# An Antibody Fv Against SpoVG, Substitution by Substitution

## The target, its site and the starting design

The target was the septation protein SpoVG from Heliomicrobium, possibly one domain of it. SpoVG proteins are small, conserved bacterial proteins that bind nucleic acids.

Target sequence: MKITDVQIRKLFDDSELKAIASMTIDDMFVIHDIKVVEGEKGIYVSLPPIAQPVSPQINSTIAEVVIRSYQSALADEELSLKQ

The site combined several surfaces. A helical stretch from I67 to K82 offered greasy residues (I67, L74, A75, L81) beside charged ones (R68, E77, E78, K82). Next to it lay an acidic loop with D13 and D14, strand residues L11 and F12, and a further patch around E38 and I43.

The binder was an antibody Fv, numbered sequentially along each chain.

Starting design, heavy then light chain: VH: QVQLQQSGTELVMPGASVKMSCKASGYTYKRYSDHWVKQRPGQGLEWIGSIDNKKGKTSHNEKFKGKATLTVDESSSTAYMQLSSLTSEDSAVYFCSRELRRRMVMQYWGQGTSVTVSS VL: DIVLTQSPAILSVSPGERVSFSCRASQNILFLLHWYQQRTNESPRLIIKYVEHPDSGIPSRFSGSGSGTDFTLSINSVESEDIADYYCQQGTKSSTTFGGGTKLELK

The two are predicted to dock like this:
């Protein structure tokens, strides 16, 4: 299984929900409604009920890739605000 | 683009209050937060607090609660900070800065207001 | 409160040398770490945001790295215009803090 794309669909202000993302697997399937959420213990990634990883290692890999995309999206938003 | 112009140098007596301003010009976005930062001579940067322009919601460094009062006049695009009960420890340069979209990234900075509390 | 510890307090280097600035956080701040430059008698200036992303107009000799609690700002070939104080800043919740700063000076 290869994560072949991650897109940040929306960034939120002033909300526990920080972002909505989609993830493409093997250039074949897109999983929507992936959420970046600020909880009491920090920011975490929440997968939709219909698409759950079967192992902690896969869950951690998905979280890392989504968080990296979230980081880049925040940096890019700052650039577009200067336009 | 966005420029922040701060009010001029203040020479004040101990125990007095001072109110300084930070006026934005250029393109102004509808949602932003203004921050205030203290710097004593030869010292580092110390965050005082912030104010959201839409809700007027403030956050303060605990050290400055009761010392600094933050307000904003959205119609004039001007932020204000009032310092009360001044002592010699309040002598510093005070910077305002503006962030867009409450990301805690201080993109725009004013030139600073110098406050000197005489003995 | 999240404490940011910068080291060393002073860096003395020759022009053209590579230099690195350290910032350590008292708890995990993910990637929410930013770097500022302040030249003598000037206002601070944002140079790197979100650990590794240069702000607009920042020379390519500046770079950032790290994650979690340990962060580094690097200048791969120091120029005289880089003489300044450098601060890290965290913005993880409704509050923010600055590190104590590192002064860069030329030998």
């Amino acid at each position: 299984m290869k994560i072949t794309d991650v897109q940040i669909r929306k960034l939120f202000d002033d909300s526990e929900l920080k972002a909505i993302a989609s993830m493409t697997i093997d250039d074949m399937f897109v999983i929507h409604d992936i959420k970046v959420v600020e909880g009491e213990k920090g920011i975490y990634v929440s997968l939709p009920p219909i698409a759950q990883p079967v192992s902690p290692q896969i869950n951690s890999t998905i979280a890392e890739v989504v968080i990296r995309s979230y980081q880049s999206a925040l940096a890019d938003e700052e650039l577009s605000l200067k336009q | 683009q966005v420029q922040l112009q701060q009010s001029g140098t203040e020479l004040v007596m101990p125990g007095a209050s001072v109110k300084m301003s930070c006026k934005a010009s250029g393109y102004t976005y509808k949602r932003y937060s203004d921050h205030w930062v203290k710097q004593r001579p030869g010292q580092g940067l110390e965050w005082i607090g912030s104010i959201d322009n839409k809700k007027g919601k403030t956050s303060h460094n605990e050290k400055f609660k009761g010392k600094a009062t933050l307000t904003v006049d959205e119609s004039s695009s001007t932020a204000y900070m009032q310092l009360s009960s001044l002592t010699s420890e309040d002598s510093a340069v005070y910077f305002c800065s503006r962030e867009l979209r409450r990301r805690m990234v201080m993109q725009y900075w004013g030139q600073g207001t110098s406050v000197t509390v005489s003995s | 409160d999240i404490v940011l510890t910068q080291s060393p307090a002073i860096l003395s280097v020759s022009p053209g040398e590579r230099v690195s600035f350290s910032c350590r956080a008292s708890q995990n701040i993910l990637f929410l770490l930013h770097w500022y430059q302040q030249r003598t008698n000037e206002s601070p200036r944002l140079i790197i945001k979100y650990v590794e992303h240069p702000d607009s107009g920042i020379p390519s000799r500046f770079s950032g790295s790290g994650s979690g609690t340990d962060f580094t700002l690097s200048i791969n070939s120091v120029e005289s215009e880089d003489i300044a104080d450098y601060y890290c800043q965290q913005g993880t919740k409704s509050s923010t803090t600055f590190g104590g700063g590192t002064k860069l000076e030329l030998k």

In the starting model, the heavy chain faced the acidic loop and the end of the helix, using Y29 and R31 from CDR-H1 and L100 to R103 from CDR-H3. The light chain covered the middle of the helix, mainly with L30 and F31 from CDR-L1 and Y50, E52, H53 and D55 from CDR-L2.

Structures and binding effects alike came from computation; nothing here was measured in a laboratory. Each variant below was compared with the incumbent, the best design up to that point.

## 1. Heavy L100P and heavy R103K

Both substitutions fell in CDR-H3. Heavy L100 rested against target L81. Heavy R103 did more: its side chain hydrogen-bonded to the backbone of F12, formed salt bridges with D13 and E77, and lay against L74.

The variant was a far poorer predicted binder, so the starting design remained the incumbent. Neither new side chain could be placed reliably. Lysine keeps the positive charge but has a smaller charged group than arginine, which may suit a position with several partners less well; proline's rigidity may also have hurt.

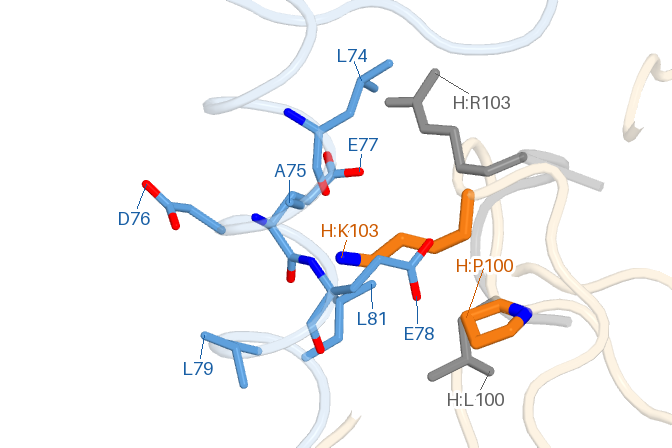
Heavy L100P and R103K laid onto the earlier design's pose, near target L74, E77 and L81; the old side chains are gray, the new ones orange and the target's residues blue. Throughout, dashed lines are the polar contacts of just the one model drawn; the text counts only contacts that most of the models share.

## 2. Heavy R101G and light K49S

Heavy R101, in CDR-H3, formed salt bridges with D13 and E77 and lay along E77 and L81. Light K49, a framework residue, rested against E78.

Predicted affinity fell sharply, and the incumbent stayed. The model gave no dependable position for either replacement. Glycine has no side chain and serine only a short, neutral one, so a likely reason is the loss of two positive charges facing an acidic surface.

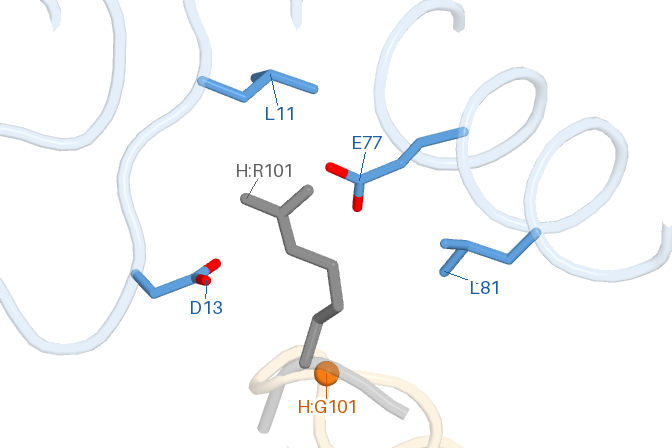
Heavy R101G laid onto the earlier design's pose, with target L11, D13, E77 and L81.

## 3. Heavy R101V and heavy R103T

This variant replaced two CDR-H3 arginines together. Both formed salt bridges with D13 and E77; R101 also touched L81, while R103 also reached L74 and the backbone of F12.

It came out far behind in the prediction and was not carried forward. The new residues had no trustworthy placement. Valine and threonine are both short and uncharged, so neither could replace the salt bridges, which probably explains at least part of the drop.

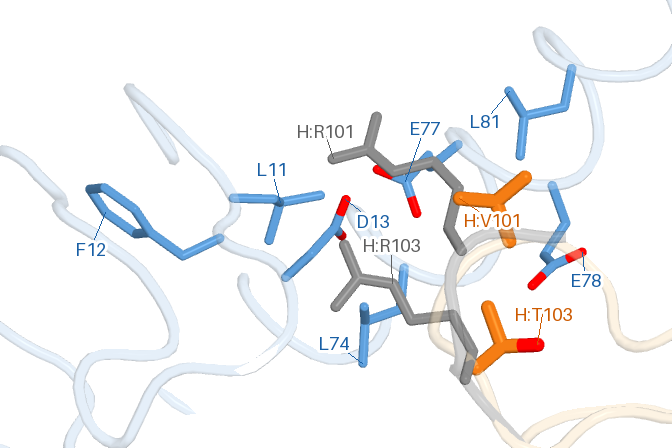
Heavy R101V and R103T laid onto the earlier design's pose, with target F12, D13, L74, E77 and L81 among the residues drawn.

## 4. Light Y50K and light V51R

The next pair sat in CDR-L2. Light Y50 lay over L74 and A75 on the helix, and its backbone hydrogen-bonded to Q71. Its neighbor V51 only grazed Q71.

The predicted effect was strongly negative, leaving the incumbent in place. Neither side chain settled into a confident position. The pair exchanged an aromatic and an aliphatic residue for two positive charges, and a charged chain is probably a weaker match for L74 and A75 than tyrosine's ring.

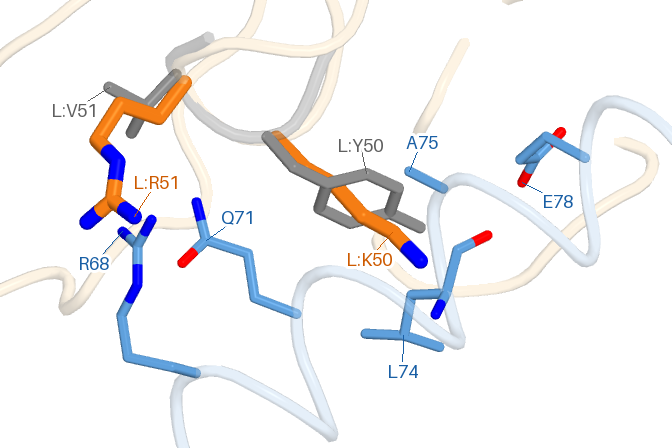
Light Y50K and V51R laid onto the earlier design's pose, with target R68, Q71, L74, A75 and E78.

## 5. Heavy R31Q and heavy R102Y

Heavy R31 in CDR-H1 and heavy R102 in CDR-H3 converged on the same target residue, each forming a salt bridge with D14.

This was a much poorer predicted binder, and the incumbent held. No reliable pose emerged for Q31 or Y102. Glutamine and tyrosine can both hydrogen-bond, but neither carries a positive charge, so the likely cost was losing both charge pairs with D14 at once.

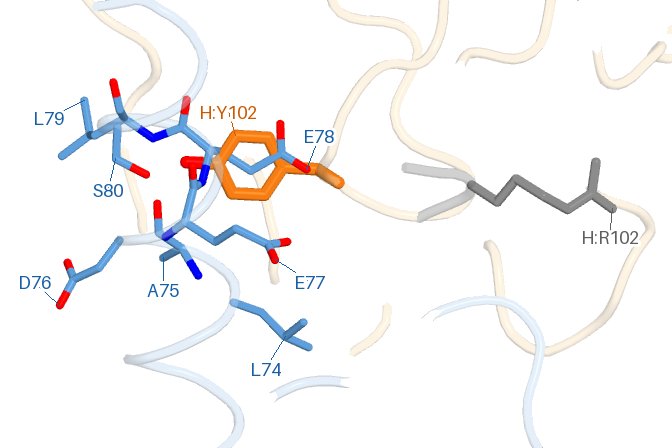
Heavy R102Y laid onto the earlier design's pose, with target L74, E77 and E78 among the residues drawn.

## 6. Light H53Q and light K93W

Light H53, in CDR-L2, rested on A75. Light K93, in CDR-L3, made only marginal contact with E38.

Predicted affinity fell a long way, and the design was not adopted. Neither new residue was placed with confidence. Tryptophan removed a positive charge near the acidic E38, which may have mattered, but the original contacts were too modest to explain so large a drop.

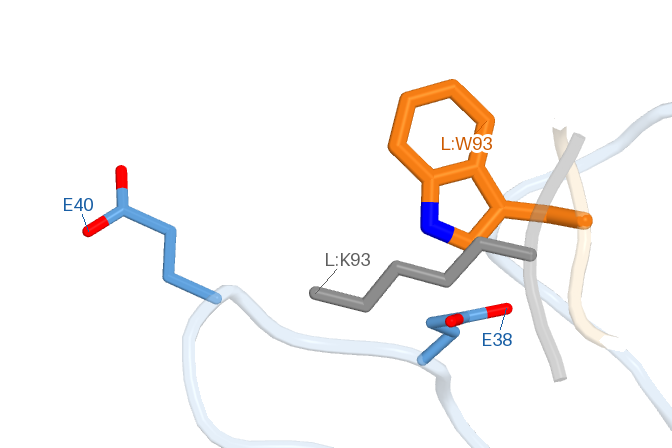
Light K93W laid onto the earlier design's pose, with target E38 and E40.

## 7. Heavy Y29W and heavy L100F

Heavy Y29, in CDR-H1, touched L81 and hydrogen-bonded through its side chain to that residue's backbone. Heavy L100, in CDR-H3, lay against L81 as well.

The variant was a better predicted binder and became the new incumbent, carrying both substitutions forward. W29 now rested on E78, while F100 covered E77 and L81. Elsewhere, heavy R31 gained a salt bridge with D13, heavy Y108 a hydrogen bond to E78, and light K49 a side-chain hydrogen bond to the backbone of A75. Heavy R101 gave up its packing on E77 and L81 but kept its salt bridges. A plausible reason is the larger aromatic surface at the helix end, though the two substitutions were never separated.

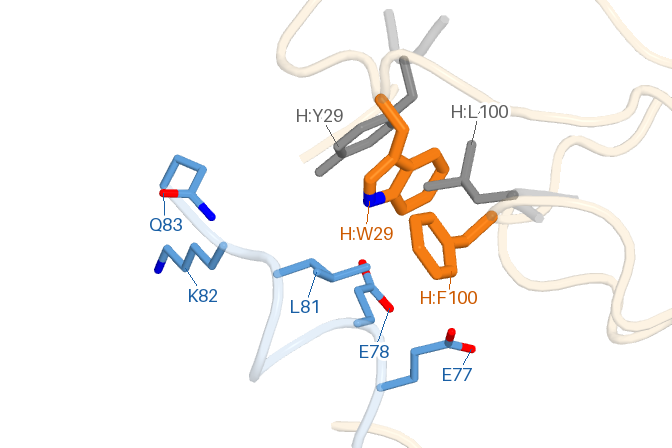
Heavy Y29W and L100F, with target E77, E78, L81, K82 and Q83.

## 8. Light F31W and light L32Q

Both substitutions were in CDR-L1. Light F31 sat among I67, Y70, Q71 and L74. Its neighbor L32 had no steady contact with the target.

The pair came out far behind the incumbent, which was kept. The model was unsure where either new side chain belonged. Tryptophan is still aromatic but bulkier than phenylalanine, so it may have fitted this group of residues poorly; the polar glutamine could equally have contributed.

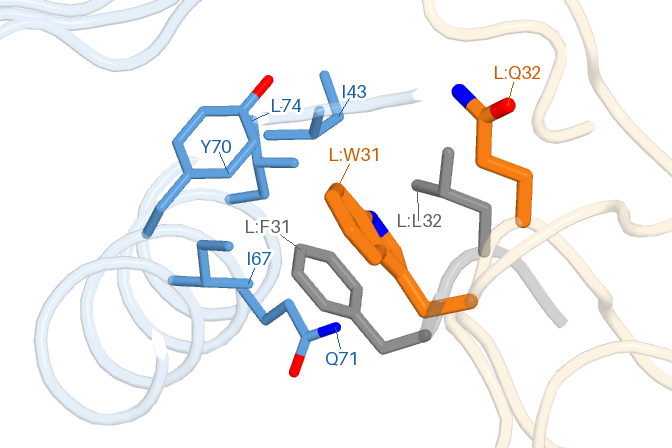
Light F31W and L32Q, with target I43, I67, Y70, Q71 and L74.

## 9. Heavy R101K and light Y50W

Here each residue was exchanged for one of similar character. In the incumbent, heavy R101 lay against D13 and formed salt bridges with D13 and E77. Light Y50 covered L74 and A75, with its backbone hydrogen-bonded to Q71.

Even so, the variant was a far poorer predicted binder and was dropped. K101 kept both salt bridges and touched L81, and W50 kept all of tyrosine's listed contacts. The visible losses lay elsewhere: heavy W29 left E78, heavy R31 lost its salt bridge with D13, and heavy Y108 lost its hydrogen bond to E78. Those losses may have contributed, but the contacts at the two substituted positions do not explain the result.

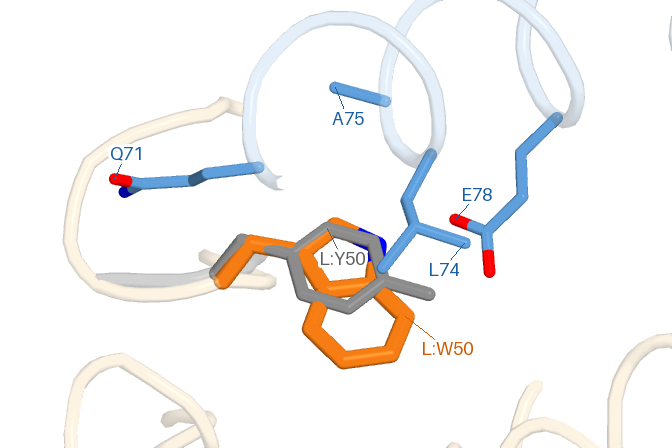
Light Y50W, with target Q71, L74, A75 and E78.

## 10. Heavy R101V and heavy R103T

The pair from section 3 was tried again, now in the background of heavy W29 and F100. Both arginines still formed salt bridges with D13 and E77, and R103 still reached L74 and the backbone of F12.

The predicted effect was again strongly negative, and the incumbent was unchanged. As before, neither replacement had a dependable pose. The earlier inference fits here too: short, neutral side chains cannot supply the lost charge.

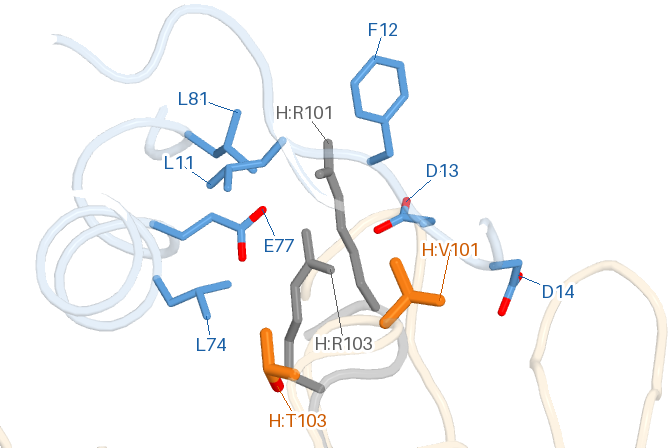
Heavy R101V and R103T laid onto the earlier design's pose, with target F12, D13, D14, L74 and E77 among the residues drawn.

## 11. Light Y50E and light E52Q

Two CDR-L2 residues changed. Light Y50 held its place over L74 and A75, while light E52 formed a salt bridge with R68.

Predicted affinity dropped steeply, so the substitutions were not retained. The new side chains could not be located reliably. Glutamate put a charge where an aromatic ring had met greasy residues, and glutamine removed the charge that had paired with R68; either change could plausibly have hurt.

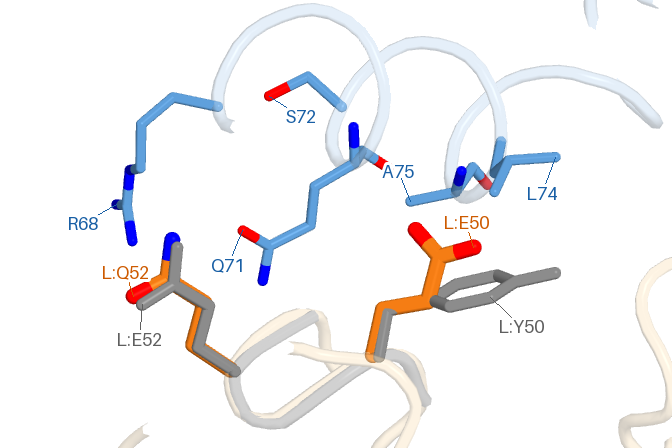
Light Y50E and E52Q laid onto the earlier design's pose, with target R68, Q71, S72, L74 and A75.

## 12. Heavy R103Q and light L32W

Heavy R103 still had its salt bridges with D13 and E77, its hydrogen bond to the backbone of F12 and its contact with L74. Light L32 had no steady partner on the target.

The variant fell far behind in the prediction, and the incumbent stood. Neither Q103 nor W32 received a confident placement. Glutamine is polar but neutral, so losing the charge at position 103 is a likely contributor. The effect of the much larger side chain at light 32 cannot be separated from it.

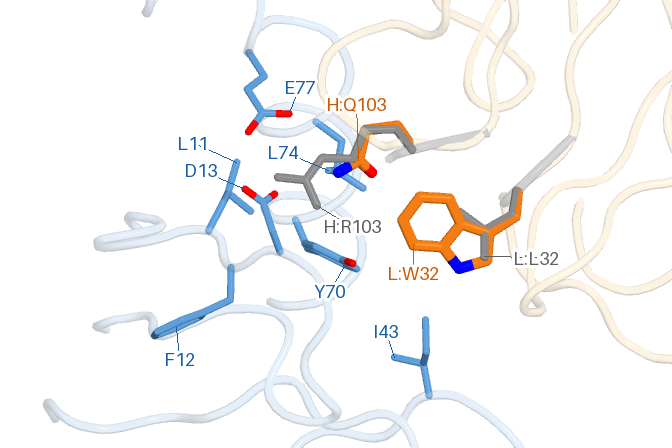
Heavy R103Q and light L32W laid onto the earlier design's pose, with target F12, D13, I43, Y70 and E77 among the residues drawn.

## 13. Heavy R101F and light L30Y

Heavy R101 was still paired with D13 and E77. Light L30, in CDR-L1, rested on I43, away from the acidic loop.

This was a far poorer predicted binder and went no further. The model offered no reliable position for either aromatic residue. Phenylalanine brings bulk but no charge, so it probably could not stand in for arginine beside two acids.

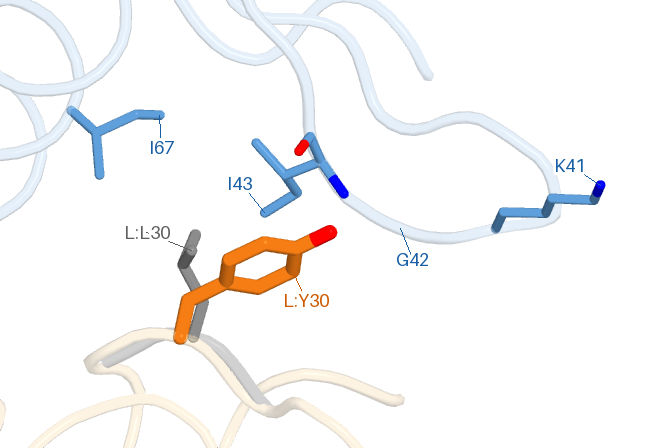
Light L30Y laid onto the earlier design's pose, with target K41, G42, I43 and I67.

## 14. Heavy Y27H and heavy D52G

Heavy Y27, in CDR-H1, only brushed L81 and K82. Heavy D52, in CDR-H2, sat close to D14, placing two negative charges near each other.

Predicted affinity rose, and this variant became the incumbent with both substitutions retained. Neither H27 nor G52 made a steady contact with the target, while the backbone of heavy R102 gained a hydrogen bond to D13. The gain may reflect relief of the repulsion between D52 and D14, although Y27H was never tested apart from it.

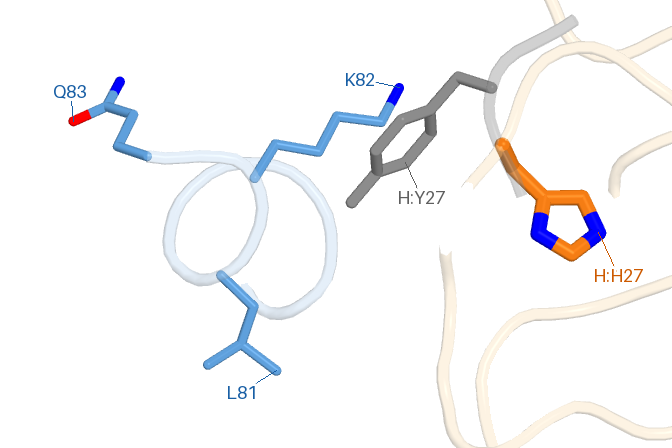
Heavy Y27H, with target L81, K82 and Q83.

## 15. Heavy R101H and light V51Y

In the new incumbent, heavy R101 lay against D13 and E77 and formed a salt bridge with E77. Light V51 still only skimmed Q71.

The variant was a poorer predicted binder, by a plain rather than a large margin, and the incumbent remained. H101 stayed on D13 and hydrogen-bonded to E77, while Y51 gained a hydrogen bond to R68. Heavy K57 lost its salt bridge with D14, although heavy R31 gained one there. Histidine is mostly uncharged at neutral pH, so it was probably a weaker partner for the acids than arginine.

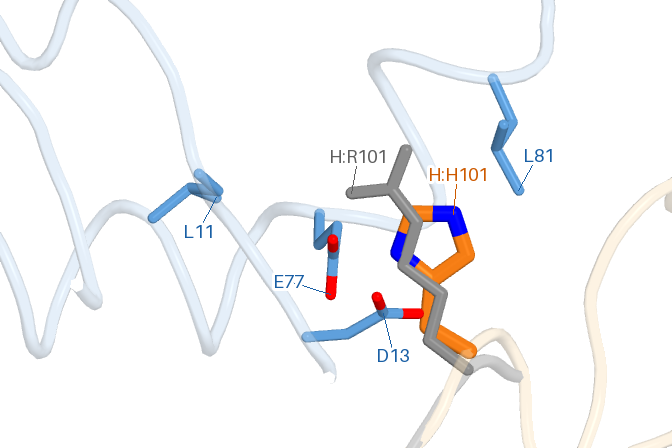
Heavy R101H, with target L11, D13, E77 and L81.

## 16. Heavy F100Y and light Y50K

Heavy F100 lay against E77, E78 and L81. Light Y50 kept its contacts with L74 and A75 and its backbone hydrogen bond to Q71.

The pair came out far behind in the prediction and was set aside. Neither side chain had a trustworthy pose. Y50K had also been part of the losing pair in section 4, which again suggests that a charged chain suits L74 and A75 poorly. The added hydroxyl at heavy 100 cannot be judged alone.

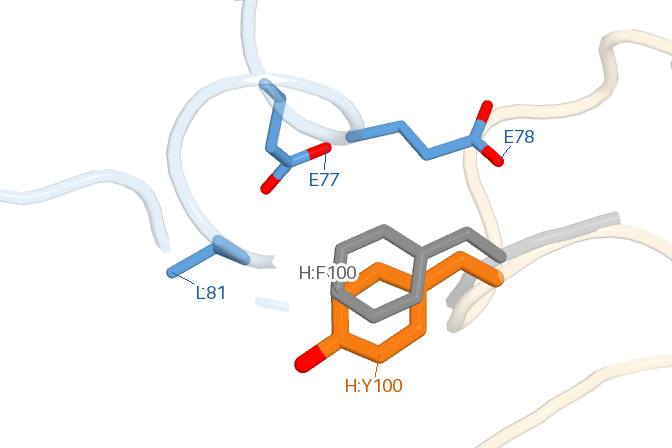
Heavy F100Y laid onto the earlier design's pose, with target E77, E78 and L81.

## 17. Heavy R103K and light K93E

Heavy R103 now formed its salt bridge with E77 alone, while still touching L74 and hydrogen-bonding to the backbone of F12. Light K93 rested against E38.

The predicted effect was strongly negative, and the incumbent was kept. No confident position was found for K103 or E93. Glutamate would place a negative charge near E38, and lysine had already accompanied a large drop at heavy 103, so both changes may have contributed.

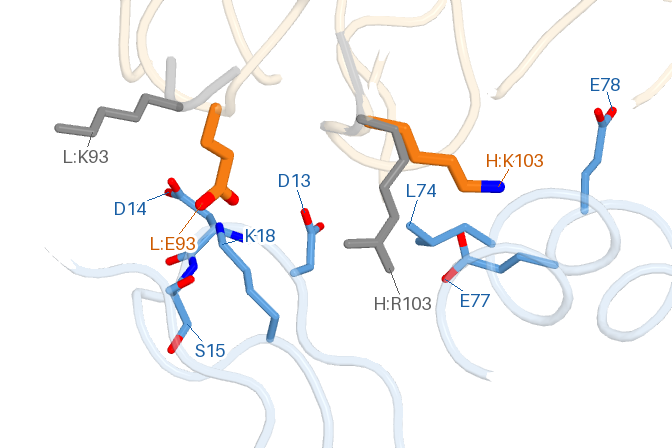
Heavy R103K and light K93E laid onto the earlier design's pose, with target D13, D14, L74, E77 and E78 among the residues drawn.

## The final design

The best design overall was the variant from section 14, which carried heavy Y27H, Y29W, D52G and L100F. It was a far better predicted binder than the starting design, with moderate confidence in its modelled interface.

Final design, heavy then light chain: VH: QVQLQQSGTELVMPGASVKMSCKASGHTWKRYSDHWVKQRPGQGLEWIGSIGNKKGKTSHNEKFKGKATLTVDESSSTAYMQLSSLTSEDSAVYFCSREFRRRMVMQYWGQGTSVTVSS VL: DIVLTQSPAILSVSPGERVSFSCRASQNILFLLHWYQQRTNESPRLIIKYVEHPDSGIPSRFSGSGSGTDFTLSINSVESEDIADYYCQQGTKSSTTFGGGTKLELK

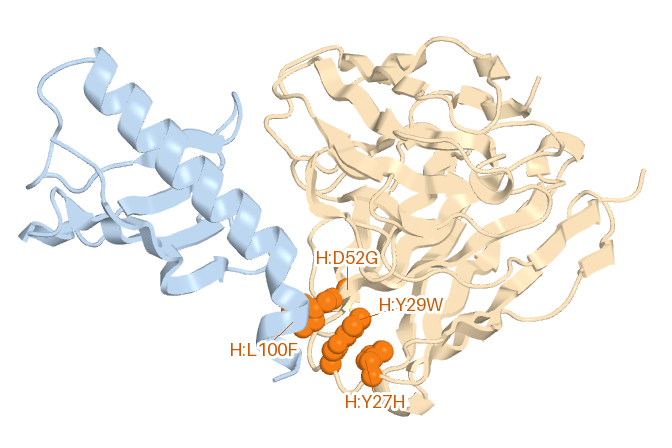
The whole final complex, with the target pale blue, the binder pale orange and the side chains that differ from the start shown as orange spheres.

## What this target wants from a binder

The predictions favor positive charge from the heavy chain against D13, D14 and E77. Arginine looks best at heavy 101 and 103. At 101, glycine, valine, phenylalanine, lysine and histidine all lost ground, histidine least. At 103, lysine, threonine and glutamine all did badly. Every one of these came with a second substitution, so the pattern is firmer than any single case. Heavy R31 and R102 also appear worth keeping, though they were changed only together.

At the helix end, near E77, E78 and L81, the predictions favor aromatic side chains: tryptophan at heavy 29 and phenylalanine at heavy 100. Proline and tyrosine at 100 both appeared in losing pairs. Near D14, the predictions lean against a negative charge at heavy 52, with the caveat that Y27H arrived alongside its removal.

On the light chain, tyrosine at position 50 seems the best match for L74 and A75; lysine, glutamate and even tryptophan there all accompanied large drops. Phenylalanine at 31 suits the pocket formed by I67, Y70, Q71 and L74, and leucine at 30 suits I43. Glutamate at 52 pairs with R68, and lysine at 93 sits near E38. Each of these four rests on thinner evidence, since every replacement was tested with a partner.

What the predictions advise against is neutralizing the arginines that face the acidic loop, placing charge over the greasy face of the helix, and adding negative charge near the target's own acids. Section 9 adds a caution: keeping the local contacts did not preserve the predicted binding.